Mutating a minibinder against an actinomycete arsenate reductase

Target, arsenate reductase from Actinomycetes (possibly a single domain of it): MSDLAWVPRSCTLPTRERPLRAAEWDALFSERLRSLSRPRPLHLRLDLAGGPGVQERVRDLAERESGCCSFFTFTTAPGPGLVGLNVSVDQAHEAVLEALAVRAAAAGEQR

Starting binder, 78 residues: NPFGTKSTRKIAKILRKLRRRFEKKYGMKIPSAYQMNTTIAIREFFAQRGIPIEELSDKEIDKHIDALLEFVLKALAQ

Structure prediction before any mutation:
Amino acid sequence: MSDLAWVPRSCTLPTRERPLRAAEWDALFSERLRSLSRPRPLHLRLDLAGGPGVQERVRDLAERESGCCSFFTFTTAPGPGLVGLNVSVDQAHEAVLEALAVRAAAAGEQR
Amino acid sequence: NPFGTKSTRKIAKILRKLRRRFEKKYGMKIPSAYQMNTTIAIREFFAQRGIPIEELSDKEIDKHIDALLEFVLKALAQ
Repeated sequence: MSDLAWVPRSCTLPTRERPLRAAEWDALFSERLRSLSRPRPLHLRLDLAGGPGVQERVRDLAERESGCCSFFTFTTAPGPGLVGLNVSVDQAHEAVLEALAVRAAAAGEQR
Repeated sequence: NPFGTKSTRKIAKILRKLRRRFEKKYGMKIPSAYQMNTTIAIREFFAQRGIPIEELSDKEIDKHIDALLEFVLKALAQ
């Protein structure tokens, strides 16, 4: 009950496993995040530096996150030297999307 | 600045200031597992007070930082 602010009702991942997945996202963002934008209030766009295995890494992480937390919709868009990651939520999860945006921004700035 | 909207960047700055204040006061870092909940609590604190985050100056952030820390710690304890 006390930790539910970032654990939405539809997410099934046990609490003890969330720090590991958060670390994987932080590592990805600190290593590869090149830009972060918000085309719409419920849509976050991340541009990640491409490289060998990066698209597969991003896809794998996004698929695992979606399997746990159904409120995120992830899509990838390959581009020249970049992997575009699109994240969308419904209105009920806007706060969680902004928290993800802040986490990505904080990790990218520390590089 | 390539890292997000004005609001997102301002919240990231507030989070940095809050983490520094917490570390100074308690001698430890806020655990990474609480970062997203901390962000949600930051937004709630200012929303409850009717303060648009993207318009806050550094001076205004500093004025609120101790009250914000107390609010966040209470929220994380729940």

The site centred on a target helix running from about Glu94 to Glu109, where alanines and Val102 offered a nonpolar surface among charged side chains. The binder's first two helices lay against it, while its N-terminal loop ran along the target strand at Arg34 to Leu36. All structures here, and every gain, loss or tie, were computational estimates rather than measurements. Each variant was built on the running best, initially the starting binder, and compared with it.

Relative to the running best, S7N with R43A was predicted to make a far poorer binder. Binder Ser7, in the first helix, had only grazed target Glu98, whereas Arg43, in the second, had formed a salt bridge with Glu94 and packed against Glu98. The variant had no reliable pose. Alanine could not have supplied the charge or reach of arginine, but the loss could not be assigned to either mutation alone.

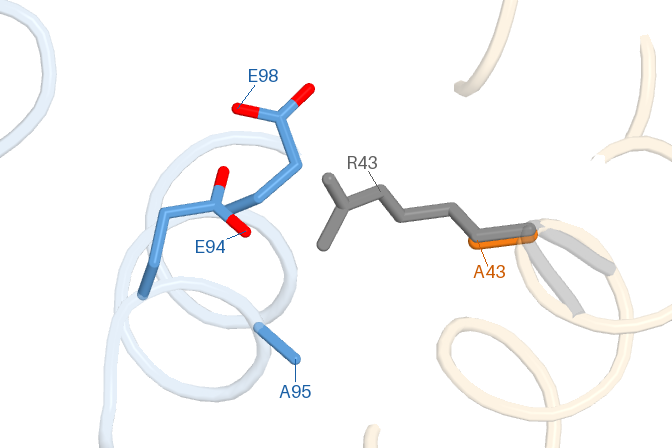
R43A, overlaid on the earlier pose near target Glu94, Ala95 and Glu98, with the old side chain gray, the new one orange and target residues blue. Dashes in these pictures mark polar contacts in a single prediction; the discussion ignores those that don't recur across predictions.

The R43K change seemed to hurt predicted binding. Like the arginine, the binder's lysine paired with target Glu94 and lay against Glu98, so the contacts did not explain the decline. Keeping the positive charge was evidently not enough.

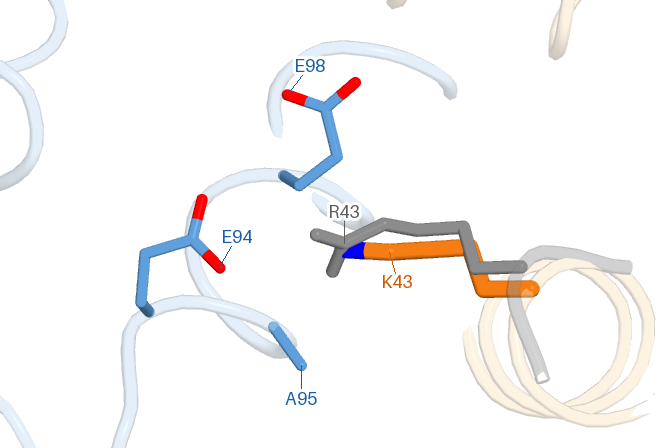
R43K beside target Glu94, Ala95 and Glu98.

Variant R16N had lower computed affinity than the running best. Binder Arg16, in the first helix, had made a salt bridge with target Glu109, and the variant could not be placed with confidence. Asparagine, short and neutral, was probably unable to replace that pairing.

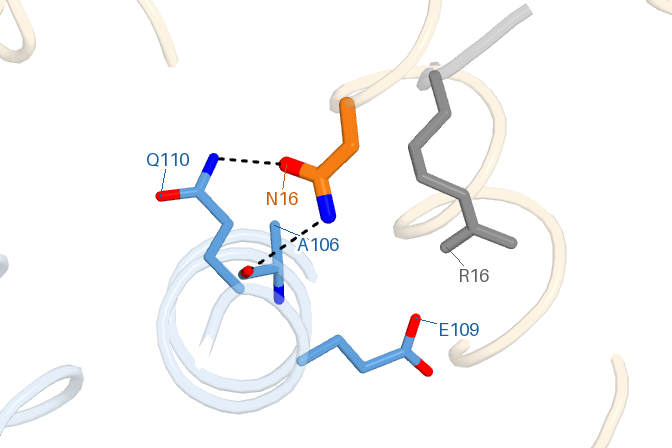
R16N near target Ala106, Glu109 and Gln110.

Predicted affinity for the I11N variant went down. Binder Ile11, also in the first helix, had rested on target Glu98 and Val102. No dependable pose emerged with asparagine, whose polar amide was presumably a poor partner for valine and the carbon stem of glutamate.

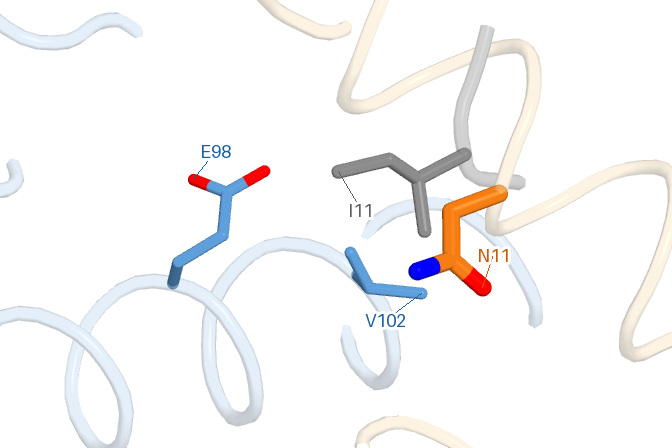
I11N beside target Glu98 and Val102.

Together, F3Y and M36F made a much poorer binder in the prediction. Binder Phe3, in the N-terminal loop, had nestled between target Leu33, Arg34 and Ser35 on one side and Gly108 and Glu109 on the other. Met36, in the second helix, had covered target Ala99, Leu100 and Arg103. The variant's placement was uncertain. Either the added hydroxyl or the rigid ring replacing a flexible methionine might have disturbed a close fit.

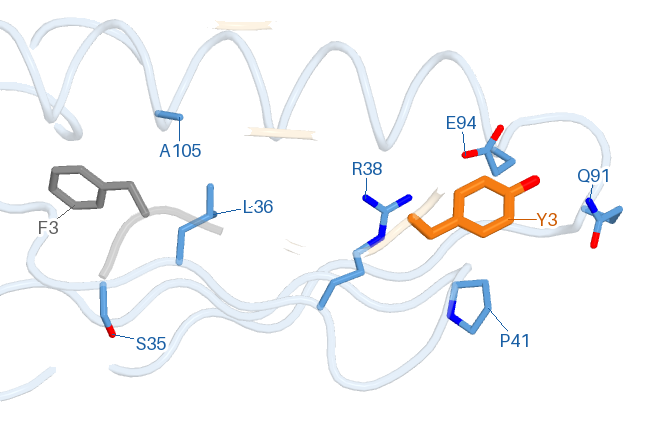
F3Y, overlaid on the earlier pose, with target Ser35, Leu36, Arg38, Glu94 and Ala105 among the residues drawn.

The combination of A12V and L76I seemed to do nothing to predicted affinity. In the binder's first helix, Ala12 had scarcely reached target Val102, while valine packed on both Val102 and Ala106. Position 76, in the third helix, made no lasting target contact as leucine or isoleucine. The extra packing brought no net gain in this pair, and neither mutation was kept.

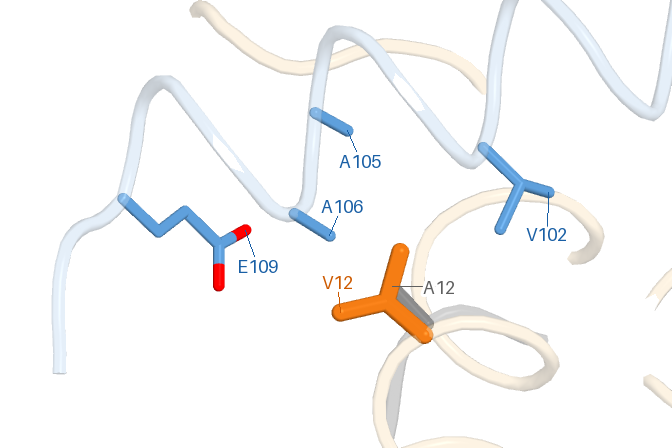
A12V near target Val102, Ala105, Ala106 and Glu109.

Variant I11F had sharply lower modelled affinity. The binder isoleucine's packing on target Glu98 and Val102 gave way to an unresolved pose. Phenylalanine was still nonpolar, which suggested that size and shape mattered here too.

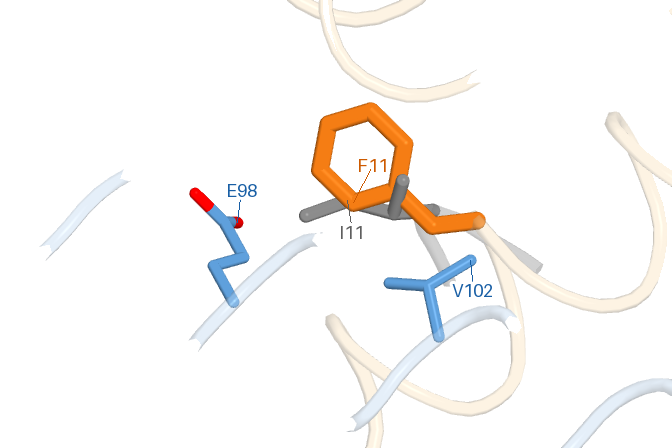
I11F beside target Glu98 and Val102.

Predicted affinity for the I11R variant fell steeply. An arginine on the binder might in principle have paired with target Glu98, but no trustworthy pose was found. With the asparagine and phenylalanine results, this pointed to a spot over Val102 that suited a medium-sized aliphatic side chain.

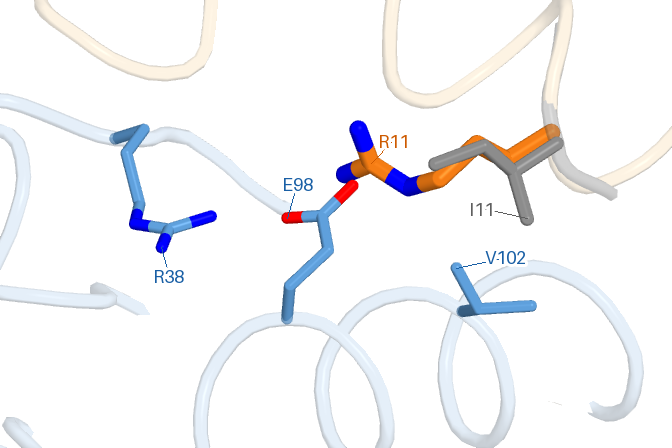
R11 from the I11R mutation, overlaid on the earlier pose near target Arg38, Glu98 and Val102.

Relative to the running best, T5V gave a far weaker predicted binder. Thr5, in the binder's N-terminal loop, had leaned on target Arg38, and the variant lacked a convincing pose. Valine has nearly the same shape as threonine, so the missing hydroxyl may have mattered, although the contacts did not show how.

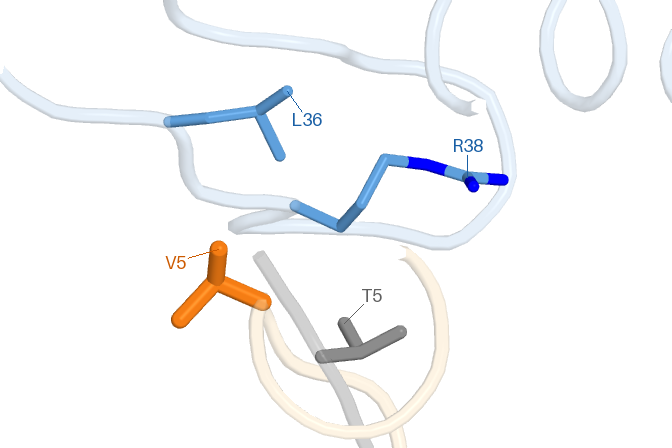
T5V near target Leu36 and Arg38.

The I40V change appeared to weaken computed binding. Binder Ile40, in the second helix, had only brushed target Ala95 and Ala99, and with valine the pose became uncertain. Alanines offer little to reach for, so a side chain one carbon smaller may have fallen short.

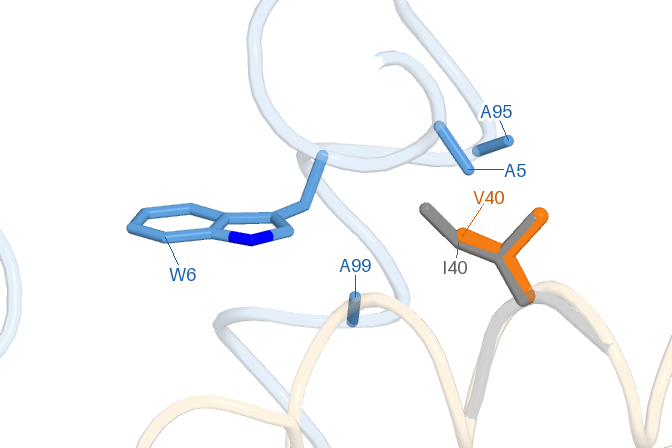
I40V, overlaid on the earlier pose near target Ala5, Trp6, Ala95 and Ala99.

Variant S32Q showed a large drop in predicted affinity. Binder Ser32, in the second helix, had made a hydrogen bond to target Arg103 through its backbone, and the variant had no settled pose. Glutamine has the same backbone atoms, so that contact did not explain the result, though the longer side chain may have been hard to accommodate.

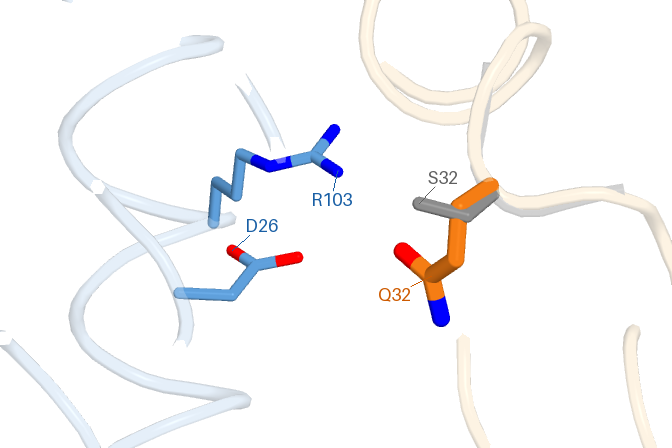
S32Q, overlaid on the earlier pose near target Asp26 and Arg103.

Predicted affinity for the variant carrying I11L and N37E went up. Binder Leu11 kept the packing on target Glu98 and Val102, consistent with a preference for medium aliphatic residues. In the second helix, Asn37 had packed on target Trp6, whereas Glu37 just reached Arg18. The pose shifted, bringing binder Ala12 onto Ala105, Arg16 onto Ala106 and Arg19 close to the like-charged Arg103. Binder Thr8 lost its hydrogen bond to Glu98, Ser32 its bond to Arg103, and Arg43 its salt bridge with Glu94. Neither mutation could be credited alone, and both were carried into the new running best.

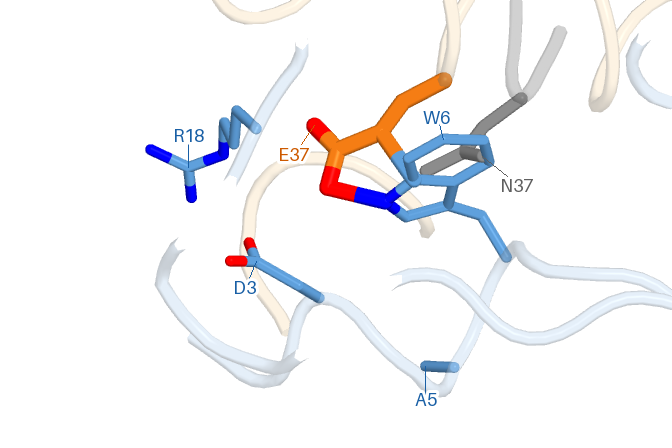
N37E near target Asp3, Ala5, Trp6 and Arg18.

E37I was predicted to make a poorer binder than this running best. The isoleucine packed on target Val7 in place of the glutamate's light contact with Arg18, and binder Phe3 lost its contact with Arg34. A negative charge near Arg18 may have been worth more than the added nonpolar contact. Glu37 stayed.

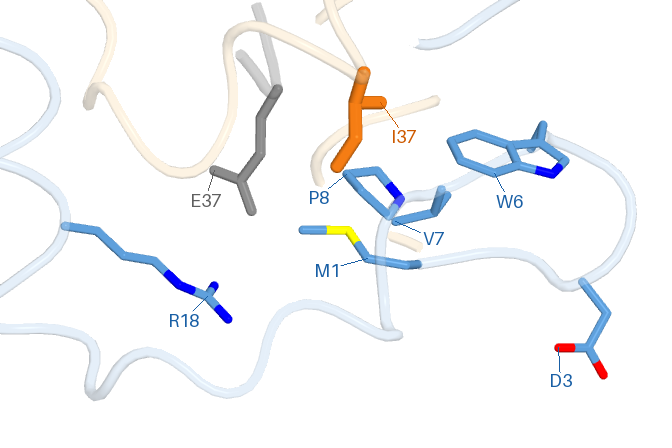
E37I near target Asp3, Trp6, Val7, Pro8 and Arg18.

The A12V change, now made alone, seemed to help predicted binding. Binder Ala12 had by then been resting on target Ala105 and Ala106, and valine packed on Val102 and Ala106 instead. The pose moved again: binder Ile40 gained contact with Ala95 and Arg19 drew away from Arg103, while Arg16 left Ala106 and Ser32 left Ala23. Fuller nonpolar packing and less charge repulsion may both have contributed. Valine had touched the same residues in the earlier tie, so its value probably depended on the surrounding sequence, or had been masked by L76I. Val12 joined the running best.

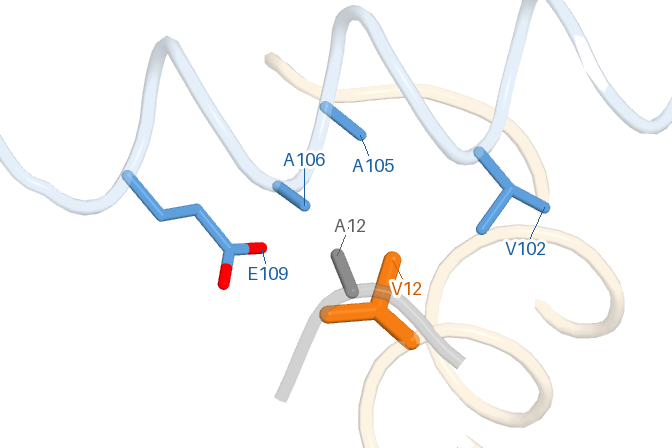
A12V beside target Val102, Ala105, Ala106 and Glu109.

Variant R43M had higher computed affinity than the running best. Binder Arg43, which at this stage formed a salt bridge with target Glu98, gave way to a methionine packed on Ala95 and Glu98. Binder Thr8 regained its hydrogen bond to Glu98 and Phe3 gained contact with Leu36, although Pro2 left Ser35 and both Pro2 and Gly4 lost their backbone hydrogen bonds to Leu36. In this pose a long, uncharged side chain apparently served better than a salt bridge. That was compatible with the earlier variants, since lysine was charged and alanine short, though both had been tried in the starting binder. Met43 was carried forward.

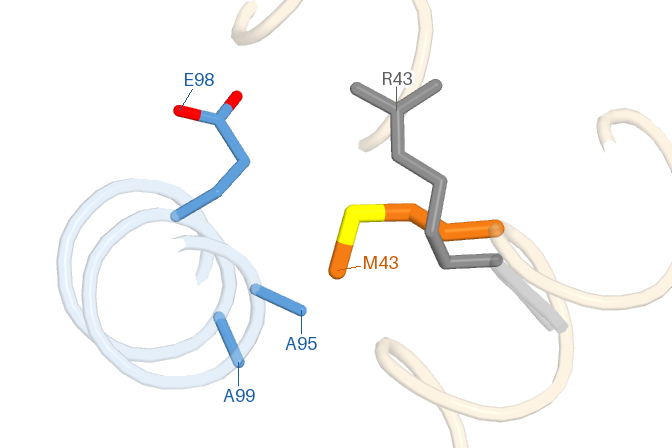
R43M beside target Ala95, Glu98 and Ala99.

Predicted affinity for the variant with Y34F and Q78Y stayed about the same. Binder Tyr34, in the second helix, had skimmed target Asp3, Trp6 and Pro8, whereas phenylalanine packed on Arg18. At the binder's C-terminus, Gln78 had made no persistent contact, and tyrosine lightly touched target Met1 and Ser2. The pose shifted and binder Phe22 came off Trp6. Gains and losses may have cancelled, and neither mutation was kept.

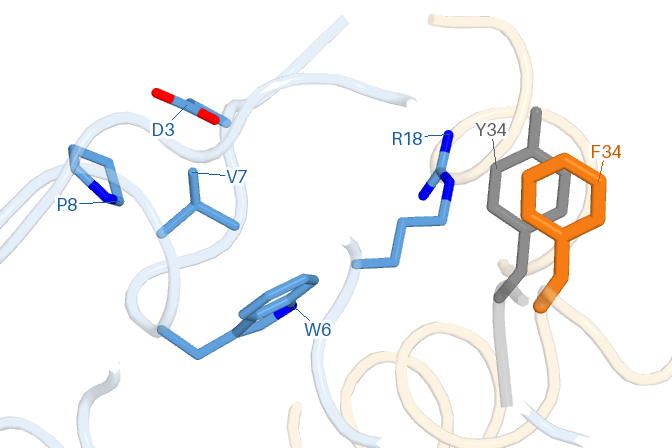
Y34F near target Asp3, Trp6, Val7, Pro8 and Arg18.

Relative to the running best, T8H made a much poorer modelled binder. In the binder's first helix, histidine preserved threonine's hydrogen bond to target Glu98 and its packing on Ala101 and Val102. However, binder Phe3 lost contact with Arg34 and Val12 with Ala106. The larger ring may have disturbed the neighbouring packing while keeping its own contacts.

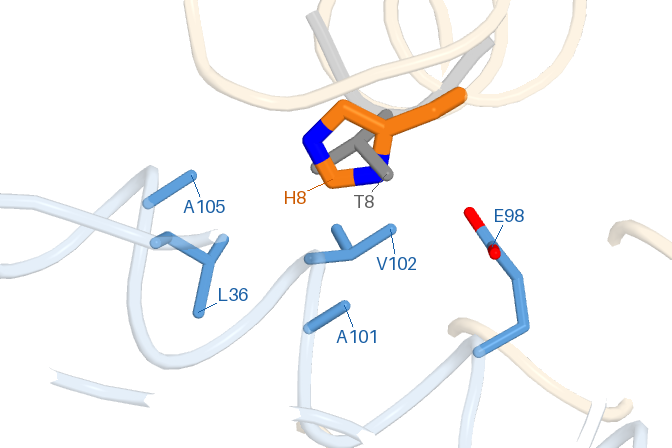
T8H among target Leu36, Glu98, Ala101, Val102 and Ala105.

The I40M change seemed to leave predicted affinity about where it was. Binder Ile40 had packed on target Val96 and Ala99, and methionine packed on Ala95 and Val96. Taken with the loss for valine, this suggested that the position needed enough nonpolar bulk but tolerated different shapes. Ile40 stayed.

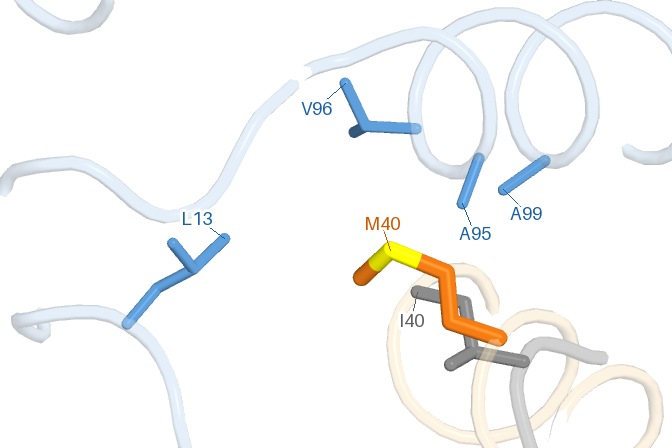
I40M near target Leu13, Ala95, Val96 and Ala99.

The best design overall carried I11L, A12V, N37E and R43M. It was predicted to bind far better than the starting binder, and its interface was modelled with confidence.

Final binder: NPFGTKSTRKLVKILRKLRRRFEKKYGMKIPSAYQMETTIAIMEFFAQRGIPIEELSDKEIDKHIDALLEFVLKALAQ

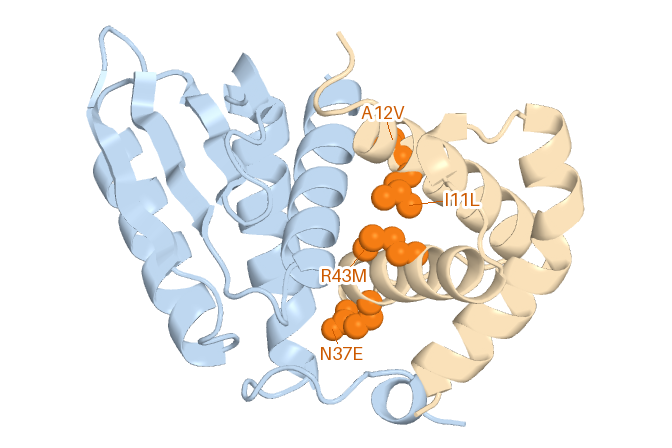
The whole final complex, with the target pale blue, the binder pale orange and the side chains that differ from the start as orange spheres.

The predictions favored a close, mostly aliphatic cover over the target helix from Ala95 to Ala106. On the binder's first helix, that meant a medium aliphatic residue such as Leu11 over Glu98 and Val102, Val12 over Val102 and Ala106, and a compact Thr8 hydrogen bonding to Glu98. On the second, it meant Met36 on Ala99, Leu100 and Arg103, isoleucine or methionine at position 40 by Val96, and Met43 on Ala95 and Glu98, with Thr39 on Ala99 and Val102 and Gln35 on Arg103. Around this core, binder Phe3 sat between the target's strand and the end of its helix, and Phe22, Leu73 and Leu76 packed on target Trp6, though these were not tested individually. Charge was favored at the edges, with binder Arg16 paired to Glu109 and glutamate preferred over isoleucine at position 37, near Arg18.

The predictions argued against polar, charged or aromatic residues at binder position 11, larger side chains at 8 and 32, a smaller one at 40, valine at 5, asparagine at 16 and lysine at 43, and against the pairs F3Y with M36F and S7N with R43A. Several of these were tried only in the starting binder, so the preferences might differ in the final pose.